Engineer: The target is a 2Fe-2S ferredoxin from Bacteroidota: MINLIIEDREGHRAPVEIPEGINLSLMEVLKASEYEILATCGGMALCATCHVQVVEGPEQYFTPTDNELDMLDTLPNAGPDSRLACQIHLSQEMDGMVFRLL

The starting minibinder is: DKAEVARRMRRYYDAFLYLRRQRATLSNAEYLARMRAIIERAIADGSAEARAVLAEVNRVLPNSPPAEIMAIRKRFFRFQRELDLSFRKALR

Analyst: Every structure and binding effect discussed here is computed, not measured.

Engineer: What does p.Leu17Phe do? The binder's leucine rests against target Asn77.

Analyst: Predicted affinity decreases, so the starting design remains our template, the best so far. No reliable pose emerges, though the ring may be too bulky here.

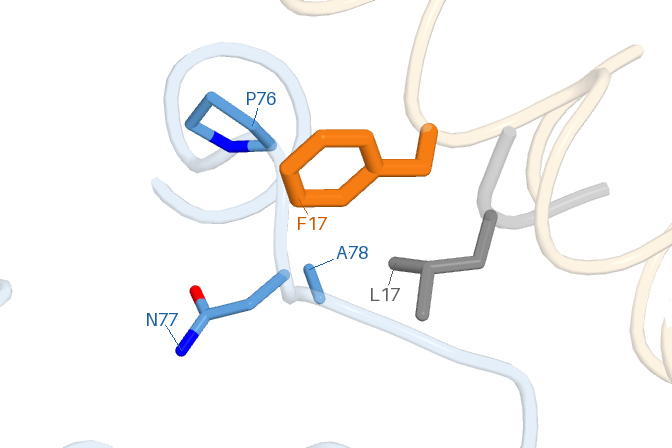
The p.Leu17Phe swap near target Pro76 and Asn77, with the old side chain gray, the new one orange and target residues blue. Here and below, any dashes link polar atoms that lie close in one sampled model; the description keeps to bonds found in a majority of the models.

Engineer: And p.Arg23Tyr + p.Arg78Trp + p.Gln80Tyr + p.Arg88His? In order, the old residues contact target Asp73, Leu69, Pro80, and both Val55 and Phe62.

Analyst: Computed binding goes down sharply, and the binder cannot be placed with confidence. Removing three arginines may hurt against this acidic surface, but no swap can be singled out.

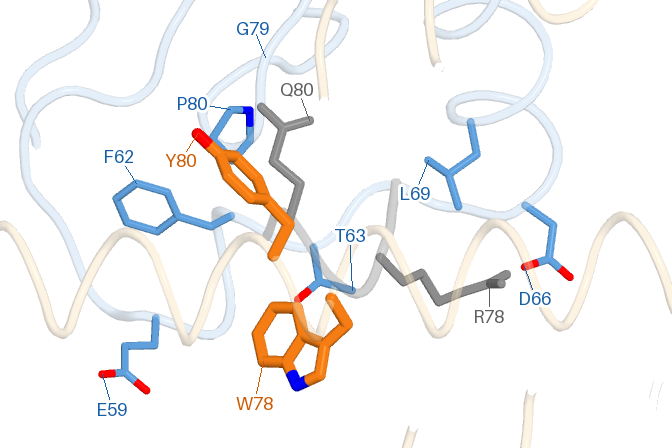
The p.Arg78Trp + p.Gln80Tyr swaps with target Phe62, Leu69 and Pro80.

Engineer: What about p.Gln80Trp alone, where the glutamine touches target Pro80?

Analyst: Predicted affinity increases, and this becomes the template. The tryptophan covers target Gly79 as well as Pro80, so its broad ring probably buries more of that loop.

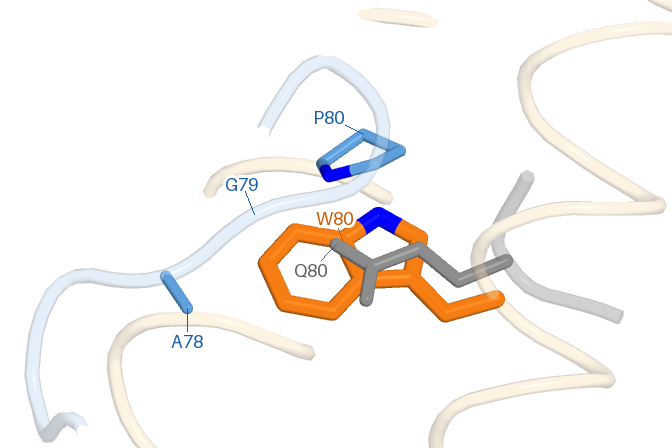
The p.Gln80Trp swap beside target Gly79 and Pro80.

Engineer: Binder Arg78 lies against target Leu69. How does p.Arg78Met fare?

Analyst: It is predicted to be very damaging. The methionine only grazes target Thr63, the pose shifts, and binder Arg20 loses hydrogen bonds to the target backbone. Arginine's charge may help position the binder along the acidic helix.

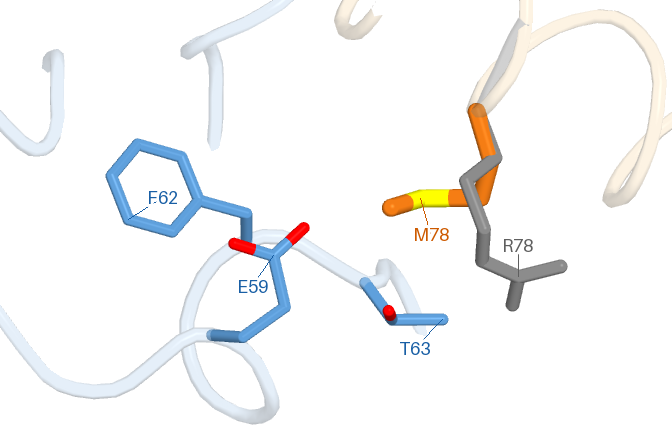
The p.Arg78Met swap near target Phe62 and Thr63, with the old binder overlaid on the new pose.

Engineer: Binder Arg73 forms a salt bridge with target Asp73. What follows from p.Arg73Glu?

Analyst: A much poorer predicted binder, with no dependable pose. The likely cause is that an attractive charge pair becomes two repelling carboxylates.

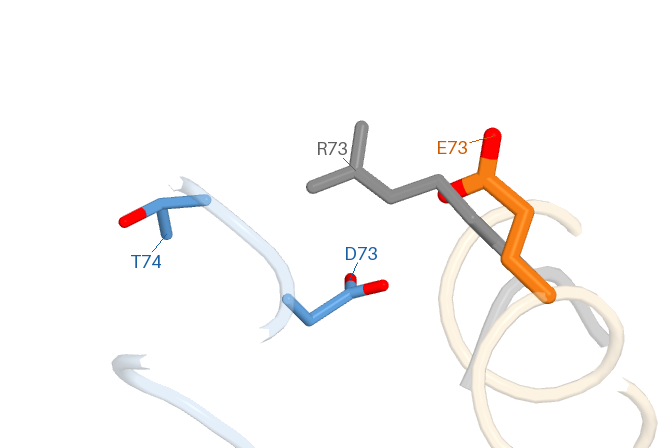
The p.Arg73Glu swap, overlaid on the earlier pose, with target Asp73 and Thr74.

Engineer: And p.Trp80Phe, changing the ring that covers target Gly79 and Pro80?

Analyst: Predicted affinity decreases steeply. Phenylalanine hardly reaches target Pro80, and binder Arg21 and Arg81 each lose a hydrogen bond. Aromatic character alone seems insufficient here.

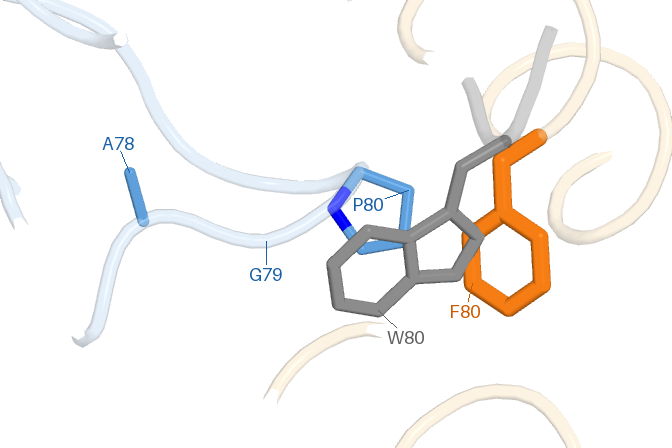
The p.Trp80Phe swap beside target Gly79 and Pro80.

Engineer: Binder Arg20 pairs with target Asp73 and hydrogen-bonds to the backbone of target Leu72, Asp73, Leu75 and Ala78. What does p.Arg20Gln do?

Analyst: It is predicted to impair binding severely. Glutamine keeps most of those backbone bonds but loses the salt bridge and contact with target Ala78. This cluster of carbonyls at a helix end probably prefers a positive charge.

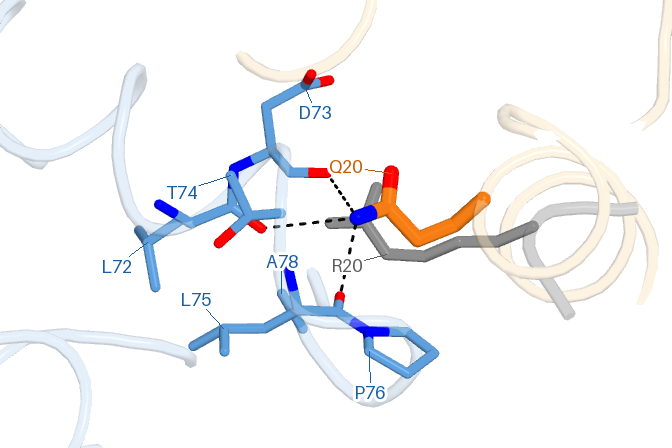
The p.Arg20Gln swap among target Leu72, Asp73, Leu75 and Ala78.

Engineer: Consider p.Tyr13His + p.Phe77Tyr + p.Arg78Met + p.Arg88Lys. The old residues meet, respectively, target Pro80, a patch around Leu72, Leu69, and Phe62.

Analyst: Computed binding goes far down. In a shifted pose, binder His13 and Lys88 lack steady contacts, Met78 only brushes target Thr63, and binder Tyr77 hydrogen-bonds to target Gly79. The methionine is damaging alone and may explain much of the loss.

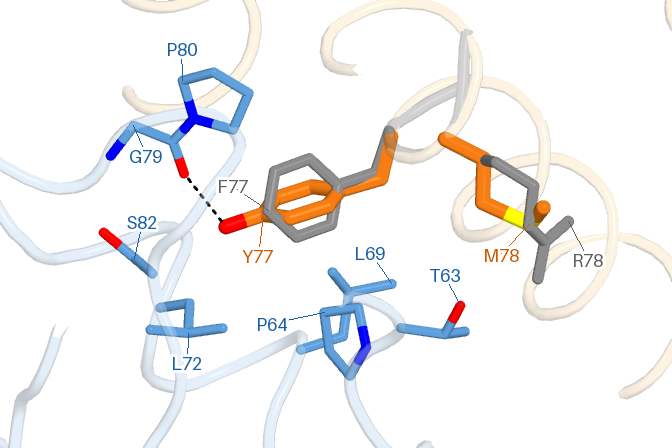
The p.Phe77Tyr + p.Arg78Met swaps near target Thr63, Leu69 and Gly79, with the old binder overlaid on the new pose.

Engineer: How about p.Leu85Asn, where the leucine leans on target Glu59?

Analyst: It is predicted to be tolerated, without gain, so the template stands. The asparagine finds no lasting contact and the pose moves, suggesting that this leucine contact is dispensable.

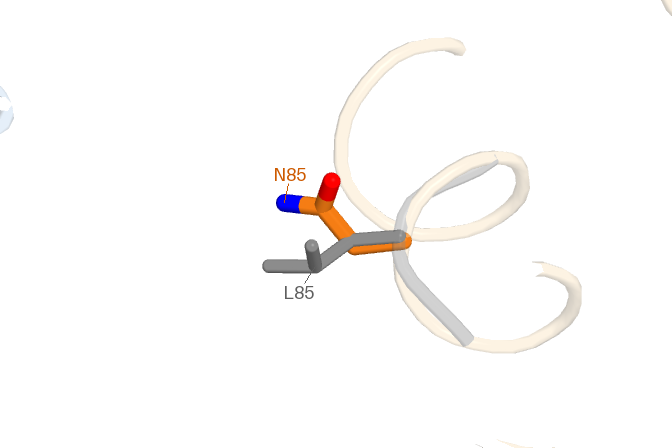
The p.Leu85Asn swap, with the old binder overlaid on the new pose and no target residue near enough to draw.

Engineer: Binder Arg81 touches target Pro64 and Pro80 and bonds to the backbone of target Phe62, Gly79, Pro80 and Ser82. What happens with p.Arg81Trp?

Analyst: This is a poorer predicted binder. Tryptophan adds packing against target Leu69 and Leu72 but loses the bonds to Gly79 and Ser82. Its bulk may disturb binder Phe77, which parts from target Gly79.

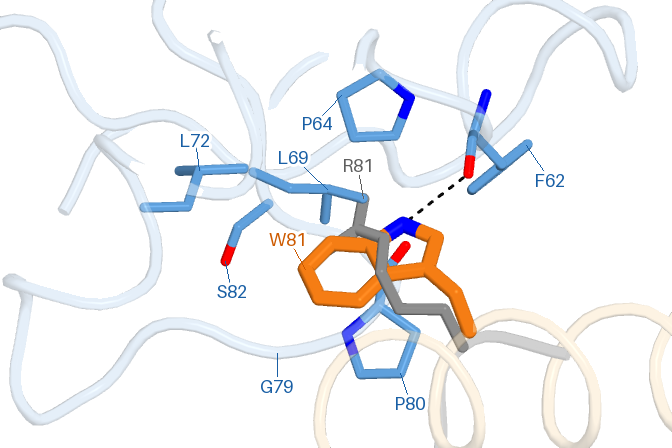
The p.Arg81Trp swap among target Phe62, Leu69, Leu72 and Pro80.

Engineer: And p.Arg81Val, replacing that same backbone-bonding arginine?

Analyst: Computed binding goes up, making this the template. Valine nestles against target Phe62 and Pro80, while binder Lys74 gains a salt bridge to target Asp66. A compact nonpolar group apparently fits well enough to offset the lost hydrogen bonds.

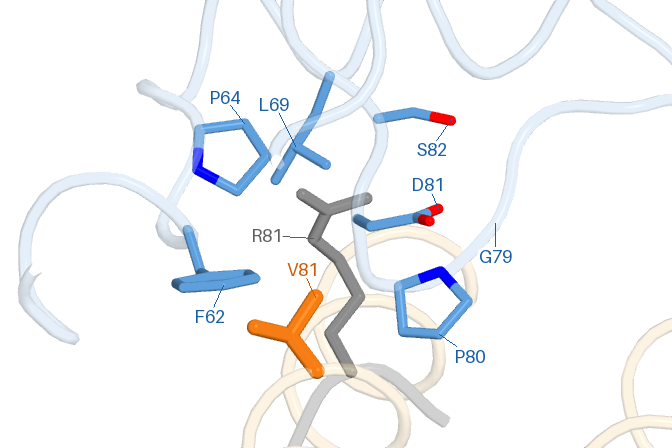
The p.Arg81Val swap with target Phe62, Pro64 and Pro80.

Engineer: Next is p.Asp1Ser + p.Arg20Lys + p.Trp80Gln + p.Lys89Arg. Binder Asp1 has no stable contact. The others engage, in order, the target backbone around Leu75, target Gly79 and Pro80, and target Glu59.

Analyst: The combination is predicted to be advantageous, and all four swaps enter the template. Binder Lys20 bonds to the backbone of target Leu72, Leu75 and Ala78. Binder Arg89 keeps the salt bridge to target Glu59 and adds packing. The glutamine touches target Pro80, the serine stays free, and binder Tyr13 gains hydrogen bonds. These gains may outweigh losing the tryptophan, but no single swap can take the credit.

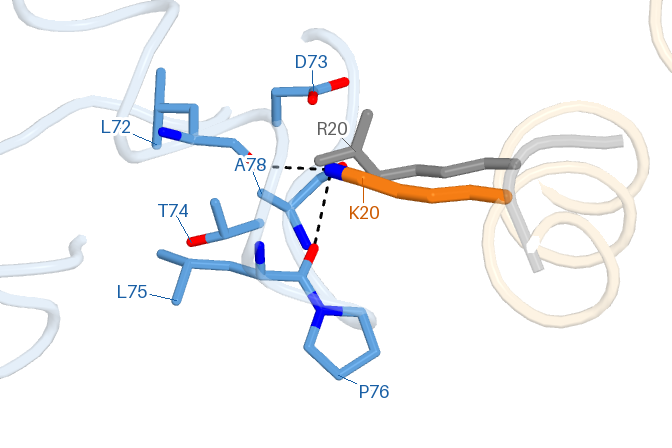
The p.Arg20Lys swap among target Leu72, Asp73, Leu75 and Ala78.

Engineer: Binder Arg23 holds target Asp73 through a salt bridge and a backbone hydrogen bond. What about p.Arg23Ser?

Analyst: Predicted affinity is essentially unchanged, and the template keeps arginine. Serine makes no steady contact, so that link appears optional, perhaps because other basic binder residues lie nearby.

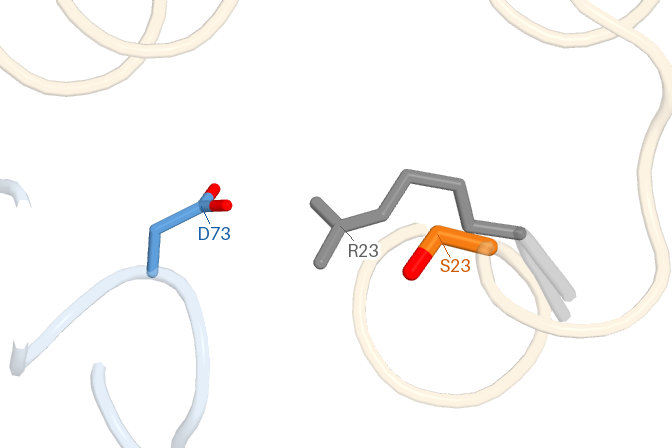
The p.Arg23Ser swap with target Asp73.

Engineer: With binder Gln80 against target Pro80 again, how does p.Gln80Leu do?

Analyst: Computed binding stays about level, and the swap is not kept. Leucine scarcely meets the proline, but binder Phe16 now contacts that loop and may compensate.

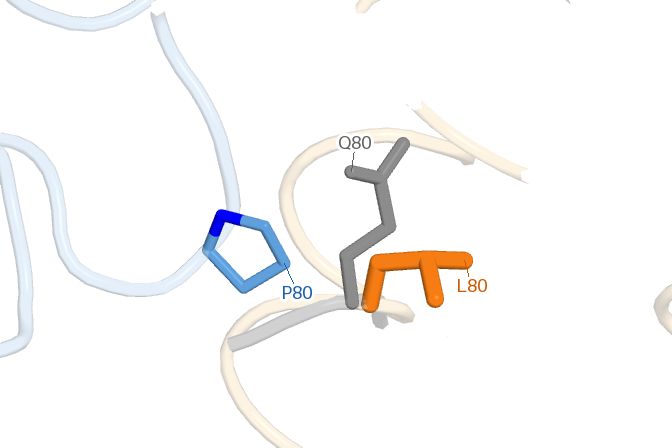
The p.Gln80Leu swap beside target Pro80.

Engineer: Binder Tyr13 lies on target Pro80 and hydrogen-bonds to target Gln53 and Asp81. What does p.Tyr13Glu bring?

Analyst: It is predicted to impair binding. Glutamate holds none of those contacts, plausibly because it lacks the ring and is repelled by target Asp81.

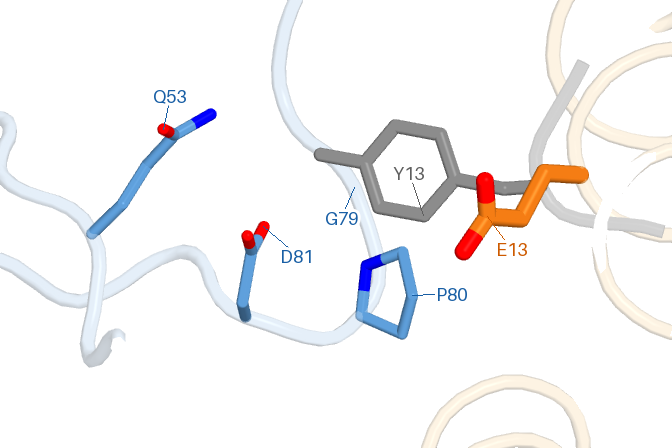
The p.Tyr13Glu swap near target Gln53, Pro80 and Asp81.

Engineer: What of p.Lys20Val + p.Arg23Asn + p.Val81Tyr + p.Arg89Tyr? The old residues contact, in order, the target backbone around Leu75, target Asp73, Phe62 with Pro80, and Glu59.

Analyst: Predicted affinity decreases greatly, leaving no trustworthy pose. Losing three positive charges and crowding binder position 81 could both contribute, though their effects cannot be separated.

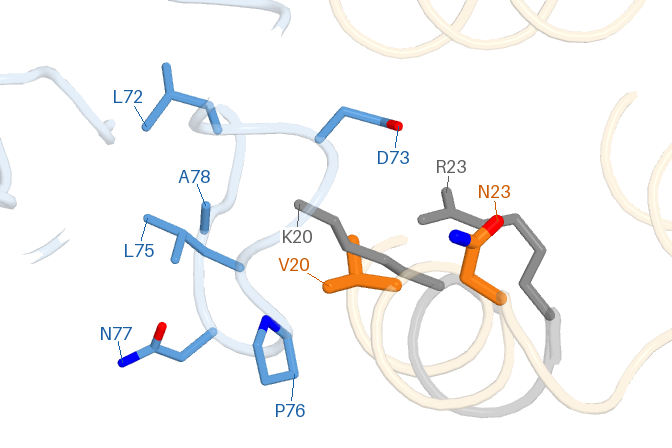
The p.Lys20Val + p.Arg23Asn swaps, overlaid on the earlier pose, near target Leu72, Asp73 and Leu75.

Engineer: And p.Gln80Val, at the glutamine touching target Pro80?

Analyst: It is predicted to be tolerated, with no advantage, so the template is unchanged. Valine keeps the proline contact, suggesting that several modest side chains serve in this background.

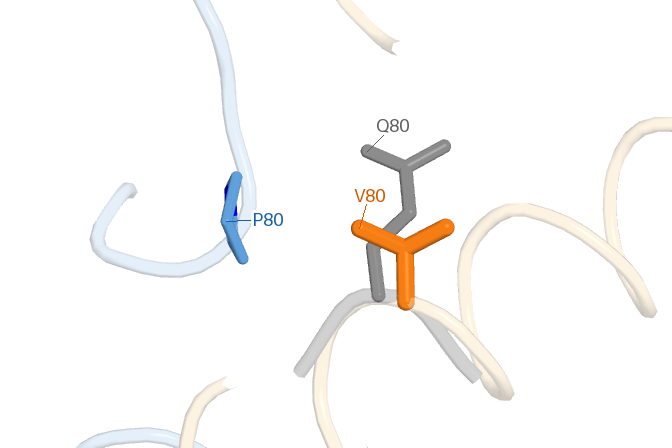
The p.Gln80Val swap beside target Pro80.

Engineer: Binder Leu61 sits in a loop with no persistent target contact. What does p.Leu61Ser do?

Analyst: Computed binding is about the same, and leucine stays. Serine does not engage the target either, which probably explains the indifference.

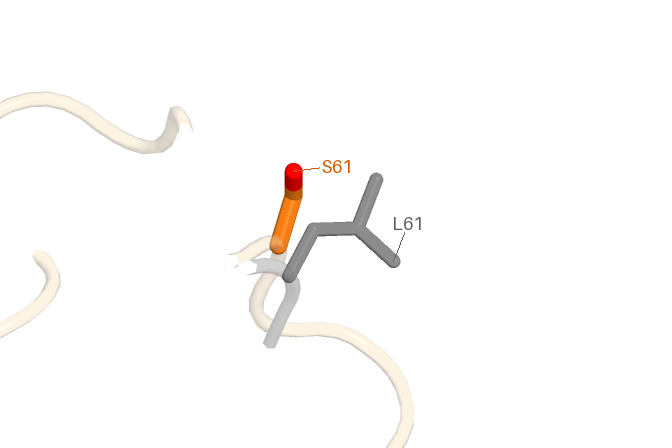
The p.Leu61Ser swap, with no target residue close enough to show.

Engineer: Which design is best overall?

Analyst: The one carrying p.Asp1Ser + p.Arg20Lys + p.Arg81Val + p.Lys89Arg relative to the start. It is a far better predicted binder, with a confidently modelled interface: SKAEVARRMRRYYDAFLYLKRQRATLSNAEYLARMRAIIERAIADGSAEARAVLAEVNRVLPNSPPAEIMAIRKRFFRFQVELDLSFRRALR

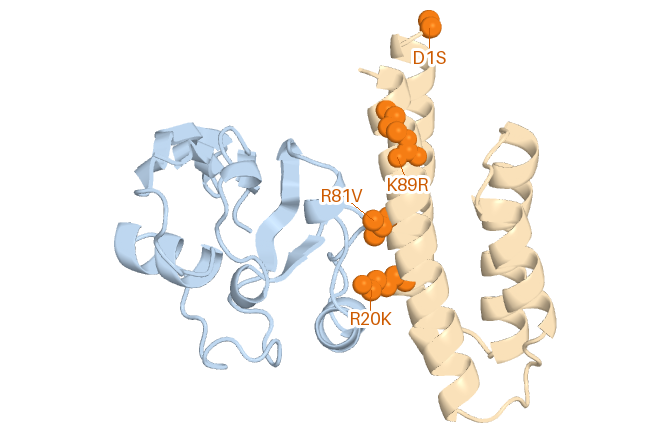
The whole final complex, target pale blue and binder pale orange, with side chains that differ from the start as orange spheres.

Engineer: So what does this target want from a binder?

Analyst: The predictions favor a nonpolar core bordered by positive charge, presented by the binder's first and fourth helices. Binder Phe77 covers target Pro64, Leu69 and Leu72, and compact binder Val81 meets target Phe62 and Pro80. Binder Tyr13 offers a ring to that proline and hydrogen bonds to target Gln53 and Asp81.

Around that core, they favor a long, basic side chain at binder position 20, reaching the target's backbone carbonyls. Binder Arg73, Lys74 and Arg78 face target Asp66, Asp70 and Asp73, while binder Arg89 pairs with target Glu59.

Binder positions 23, 61 and 85 look forgiving. Position 80 may depend on its surroundings: tryptophan beats glutamine and phenylalanine in the earlier background, while glutamine, leucine and valine are comparable in the final one. The predictions argue against acidic residues at binder positions 13 and 73, neutral replacements at 20 and 78, and bulky rings at 17 and 81.